# A nanobody against an Elusimicrobiota nucleotidyl transferase domain protein

The starting design was a 123-residue nanobody modelled against a polymerase nucleotidyl transferase domain-containing protein from unclassified Elusimicrobiota. Structures and binding effects alike were computed, not measured.

Target: MIDQEIVNRTIPILKSYGVARASIFGSFVRGEQTPKSDIDLLIQPPLGMTLFGLGGLCSDLEDALHRPVDLVQYDFIKPSLRKTIMNEKIDIL

Starting nanobody: QVQLVESGGGLVQAGGSLRLSCAASGFTFRRYYMGWYRQAPGKEREFVAAIGRSGGFEYYADSVKGRFTISRDNAKNTVYLQMNSLKPEDTAVYYCAVWSRSSLRSGIGPDYWGQGTQVTVSS

Numbering is sequential along each chain, not by antibody convention. The binder's CDR3 lay along a target helix, with Leu104 on its hydrophobic end and Arg101 and Arg105 beside its acidic residues. Binder Phe47, Ala50, Phe57 and Tyr59 gathered around target Leu51. CDR2 also hydrogen-bonded to the target strand running from Val69 to Gln73, while CDR1 reached target Asp38 and Pro68.

## CDR2 between strand and helix

The first mutant, p.Ser54Asn, was predicted to diminish binding. Binder Ser54 had hydrogen-bonded to target Asp70, and the mutant could not be placed reliably. The longer amide may not fit where a short hydroxyl did.

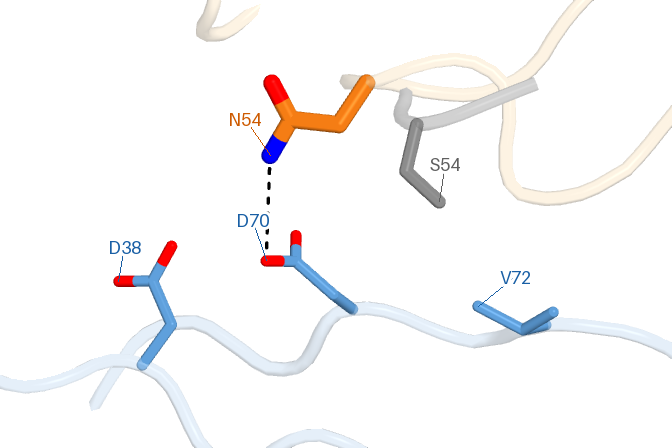
The p.Ser54Asn swap, with the old side chain gray, the new one orange and target Asp38, Asp70 and Val72 blue. Throughout, dashed lines are the polar contacts of just the one model drawn; only those that persist from model to model count as bonds in the text.

Predicted affinity decreased with p.Phe57Met. The binder's ring had rested on target Leu51, Leu54 and Gln73, whereas methionine gave no dependable model. A flexible chain perhaps filled that space less well than a flat ring.

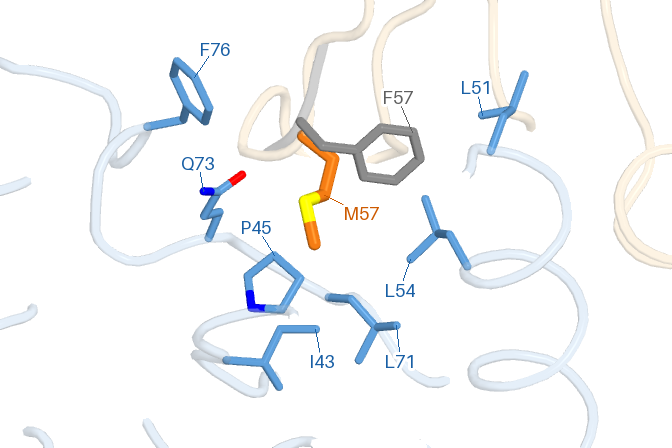
The p.Phe57Met swap among target Leu51, Leu54 and Gln73.

The p.Tyr59Arg mutant was a better predicted binder and became the running best. Tyrosine had lain against target Thr50 and Leu51. Arginine stayed on Leu51 and hydrogen-bonded to target Gln73 and the Met49 backbone, suggesting that its long stem and polar tip suited the rim of this hydrophobic patch.

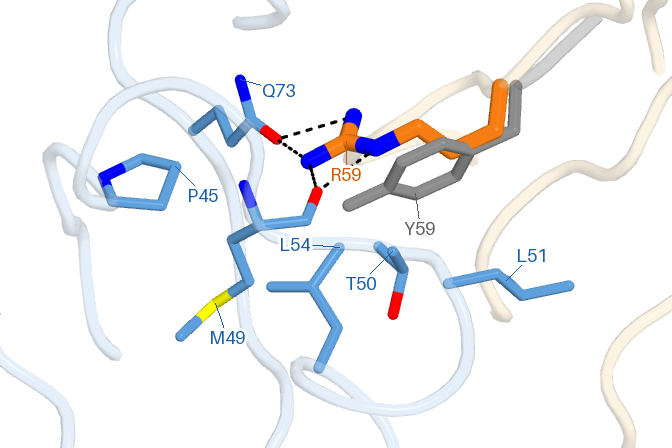
The p.Tyr59Arg swap with target Met49, Leu51 and Gln73.

## The acidic helix face and the strand's end

With p.Arg105Lys in CDR3, predicted binding was essentially unchanged, and arginine stayed. In the running best, it paired with target Asp60 and Asp63. Lysine kept the Asp60 salt bridge and the packing against target Gly56 and Ser59, while binder Arg101 gained a hydrogen bond to that serine. The link to Asp63 seemed dispensable.

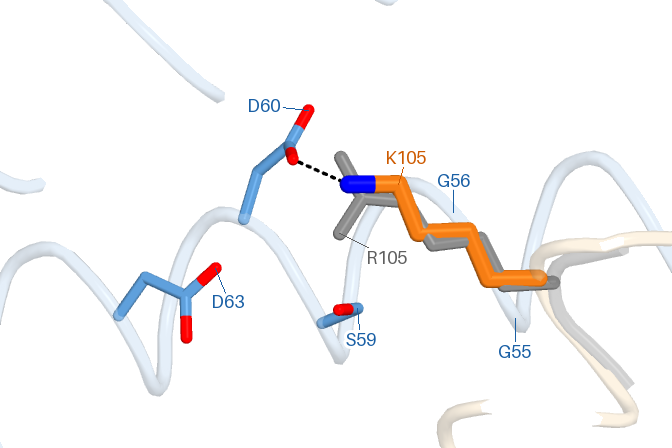
The p.Arg105Lys swap beside target Asp60 and Asp63.

Together, p.Gly56Leu and p.Glu58Ile in CDR2 were predicted to be strongly deleterious. Binder Gly56 had shared a backbone hydrogen bond with target Gln73, and binder Glu58 had leaned on target Phe76. No trustworthy complex emerged, and this mutant could not separate the swaps' effects.

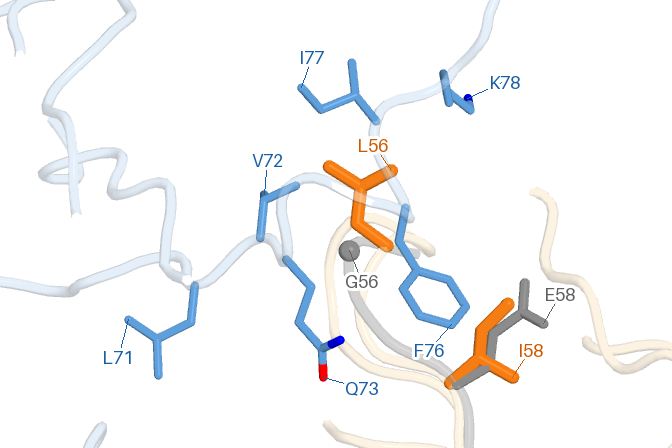
The p.Gly56Leu and p.Glu58Ile swaps, overlaid on the earlier pose near target Gln73 and Phe76.

The CDR3 swap p.Arg101Leu was predicted to boost binding and was carried forward. Arginine had formed salt bridges with target Glu62 and Asp63 and a hydrogen bond to the Ser59 backbone. Leucine gave these up and nestled against target Gly55, Cys58, Ser59 and Glu62. Covering the helix with nonpolar surface apparently outweighed charge pairs, for which water competes.

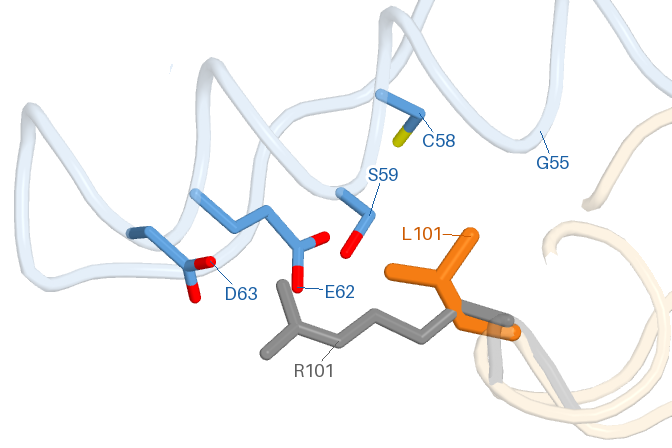
The p.Arg101Leu swap against target Cys58, Ser59 and Glu62.

## Around target Leu51 and Phe52

The reversion p.Arg59Tyr reduced predicted binding. Tyrosine touched target Thr50, Leu51 and Leu54 but lacked arginine's hydrogen bonds to Met49 and Gln73. Binder Phe57 traded target Leu51 for Ile43 and Leu71, and binder Arg30 gained a salt bridge with target Asp38. Arginine's polar contacts again appeared valuable.

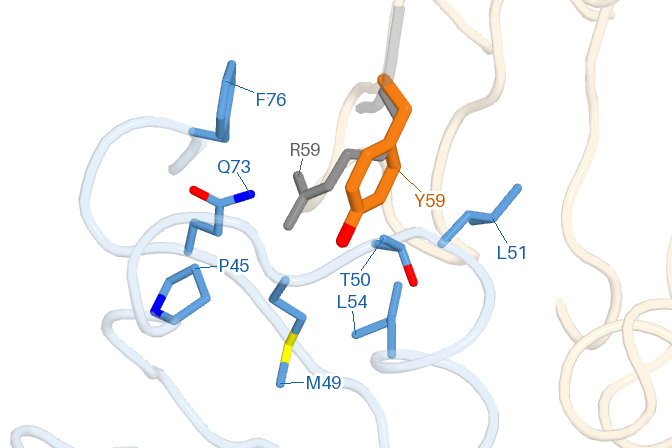
The p.Arg59Tyr swap with target Thr50, Leu51 and Leu54.

Predicted affinity fell sharply with p.Phe57Tyr. The ring still met target Leu54 and Gln73 but left Leu51. Binder Tyr33 picked up target Leu54, and binder Arg105 lost target Asp63. The added hydroxyl was probably hard to accommodate in these largely nonpolar surroundings.

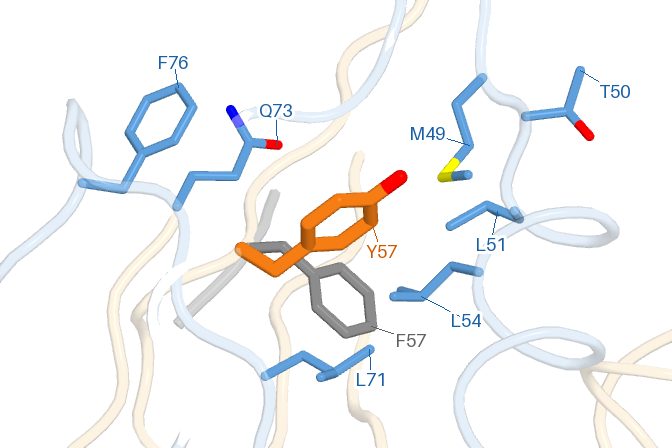
The p.Phe57Tyr swap among target Leu51, Leu54 and Gln73.

In CDR1, p.Tyr33Met made a much poorer predicted binder. Tyrosine had only grazed target Cys58, and the mutant's placement was uncertain, so the contacts did not explain the loss.

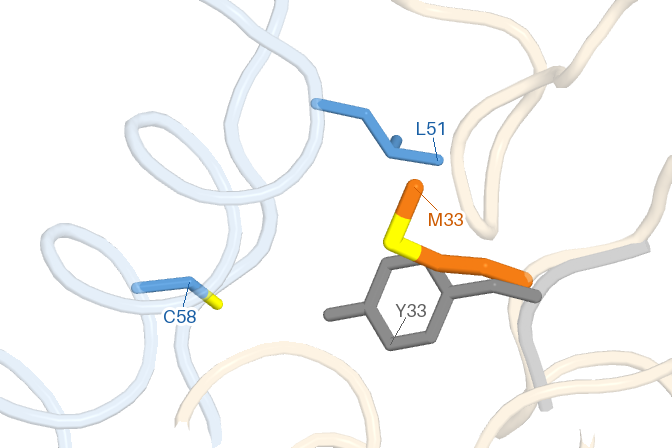
The p.Tyr33Met swap near target Leu51 and Cys58.

In CDR3, p.Gly107Ile was predicted to diminish binding greatly. Glycine had sat just within reach of target Phe52, and isoleucine yielded no convincing arrangement. A bulky, branched residue may have crowded or reshaped the loop.

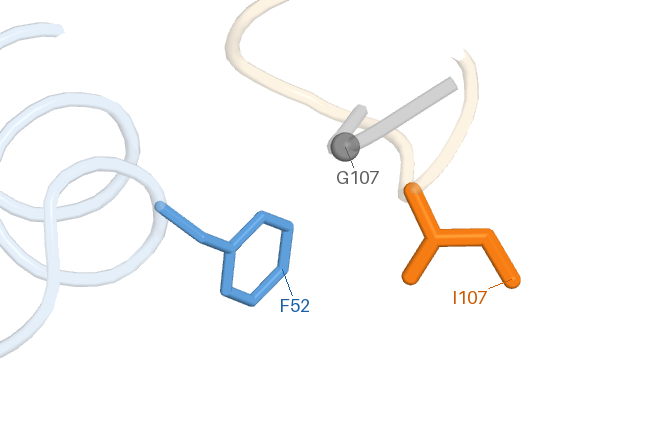
The p.Gly107Ile swap, overlaid on the earlier pose beside target Phe52.

## The loops facing target Phe76, Phe52 and Asp38

Predicted binding was greatly reduced by p.Gly56Ala. The model was too uncertain to show whether the backbone bond to target Gln73 survived. Since even a methyl group was costly, this CDR2 position may need backbone angles that glycine adopts most easily, which would also fit the earlier mutant with leucine here.

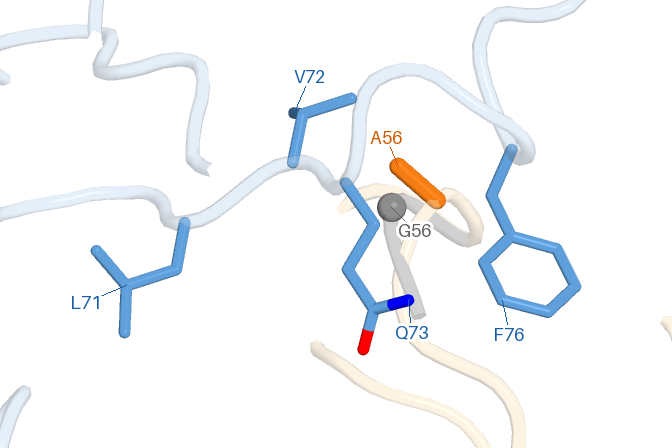
The p.Gly56Ala swap, overlaid on the earlier pose by target Val72 and Gln73.

Next door, p.Gly55Ile was predicted to be highly deleterious. Binder Gly55 had merely brushed target Phe76, and the mutant had no well-defined binding mode. Loop shape or limited room seemed a likelier cause than lost contact.

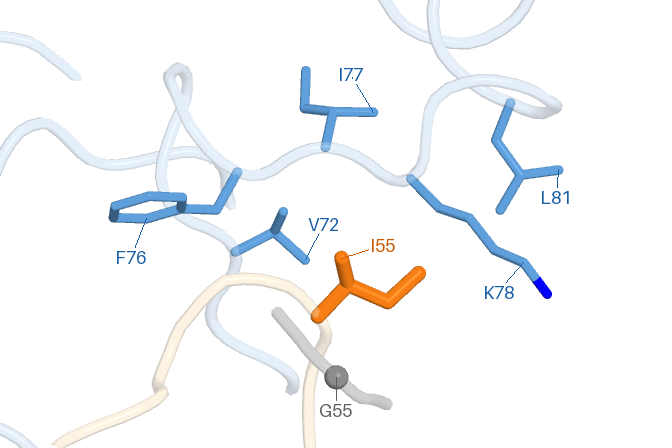
The p.Gly55Ile swap near target Phe76, Ile77 and Lys78.

The p.Gly107Ser mutant was a poorer predicted binder. Serine made fuller contact with target Phe52 than glycine had, so packing did not explain the decline. It cost less than isoleucine, consistent with a CDR3 position that favored minimal bulk.

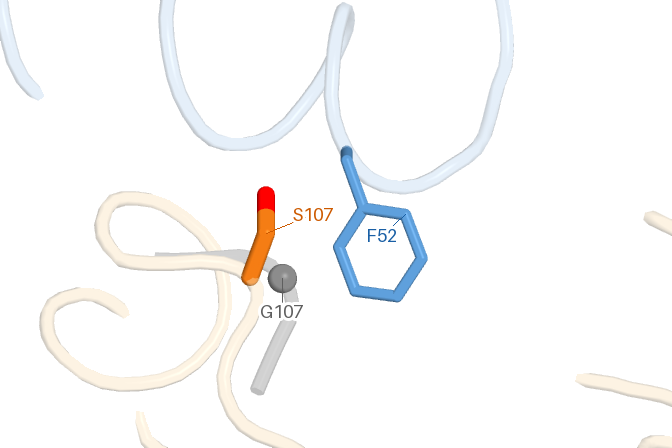
The p.Gly107Ser swap beside target Phe52.

Combining p.Arg31Leu and p.Ser54Pro decreased predicted affinity steeply. Binder Arg31 had paired with target Asp38 and rested on Pro68, while binder Ser54 had bonded to target Asp70. The mutant could not be positioned with confidence. Neither new side chain can donate a hydrogen bond, and proline restricts the backbone, so either swap could have been responsible.

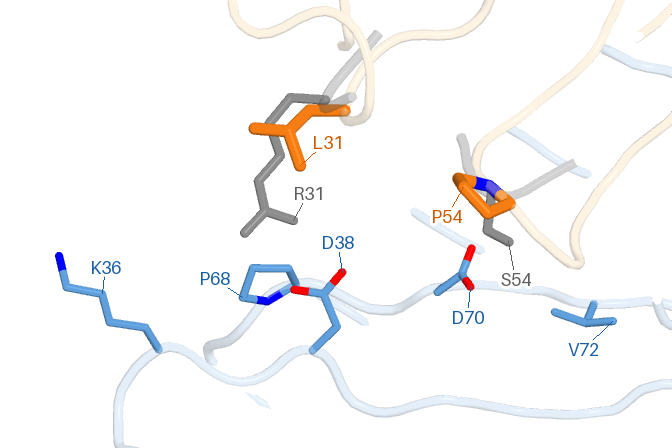
The p.Arg31Leu and p.Ser54Pro swaps, overlaid on the earlier pose with target Asp38, Pro68 and Asp70.

## The hydrophobic centre and its flanks

The pair p.Tyr33Ile and p.Ala50Gly was predicted to be beneficial, and both joined the running best. Binder Ile33 reached target Leu51, where tyrosine had skimmed target Cys58, while binder Gly50 gave up most of alanine's contact with that leucine. Binder Phe57, Arg59 and Leu104 gained target Leu71, Leu54 and Phe52, respectively. Binder Leu101 lost target Gly55, and binder Arg105 lost target Ser59. The centre may have repacked more snugly, but neither swap could be credited alone.

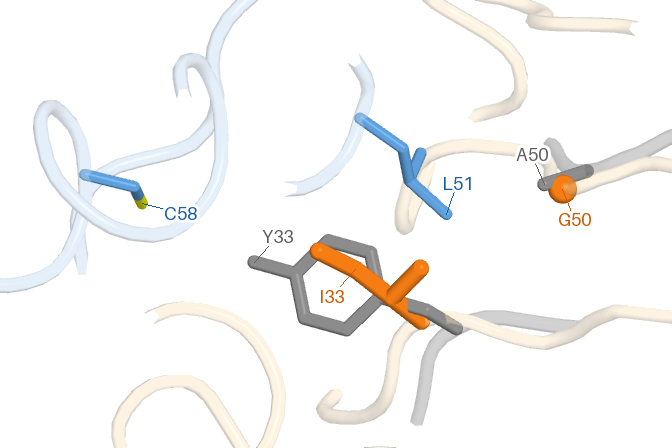
The p.Tyr33Ile and p.Ala50Gly swaps near target Leu51 and Cys58.

With p.Arg31His and p.Gly55Tyr, predicted binding was severely reduced. Binder Arg31 had engaged target Asp38 and Pro68, and binder Gly55 had lightly touched target Phe76. No reliable structure resulted. Mostly uncharged histidine may have lost the salt bridge, or tyrosine may have disturbed the loop, as suspected for isoleucine there.

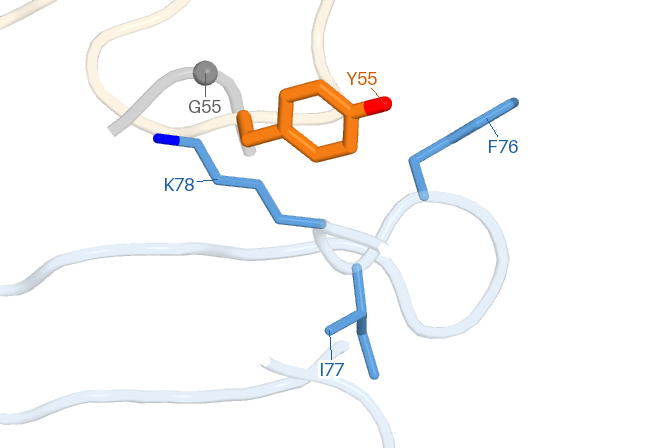
The p.Gly55Tyr swap near target Phe76, Ile77 and Lys78.

The CDR3 swap p.Arg105Leu gave a far poorer predicted binder. Arginine had paired with target Asp60, lain against target Gly56 and bonded to its backbone; leucine left the complex unresolved. Because lysine had been tolerated earlier, positive charge was probably what mattered.

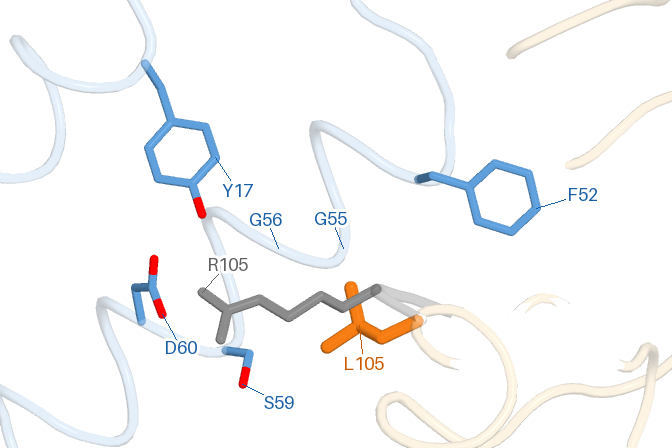
The p.Arg105Leu swap beside target Gly56 and Asp60.

## The whole interface

The best design carried p.Tyr33Ile, p.Ala50Gly, p.Tyr59Arg and p.Arg101Leu. It was a far better predicted binder than the start, although confidence in its modelled interface was moderate.

Final nanobody: QVQLVESGGGLVQAGGSLRLSCAASGFTFRRYIMGWYRQAPGKEREFVAGIGRSGGFERYADSVKGRFTISRDNAKNTVYLQMNSLKPEDTAVYYCAVWSLSSLRSGIGPDYWGQGTQVTVSS

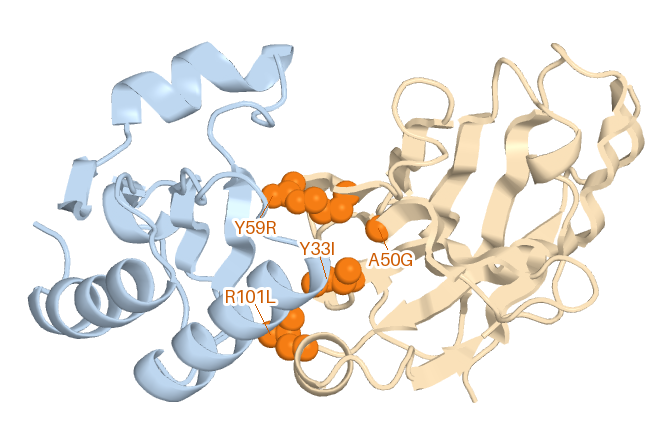
The final complex, with the target pale blue, the binder pale orange and side chains that differ from the start as orange spheres.

The predictions favored a hydrophobic enclosure for target Leu51, built from binder Ile33, Phe47, Phe57, Trp99 and Leu104, with Gly50 accompanying Ile33. They also favored binder Arg59 hydrogen-bonding at its rim, leucine at 101 against the helix, and a positive residue at 105 facing target Asp60. Along the strand, they preferred the small hydroxyl of binder Ser54 beside target Asp70. Binder Arg31 appeared worth keeping near target Asp38, though it was changed only in double mutants.

They disfavored replacing binder Phe57 with methionine or tyrosine, placing methionine at 33, removing the charge at 105, and adding side chains at binder glycines 55, 56 and 107, even where the glycine scarcely met the target.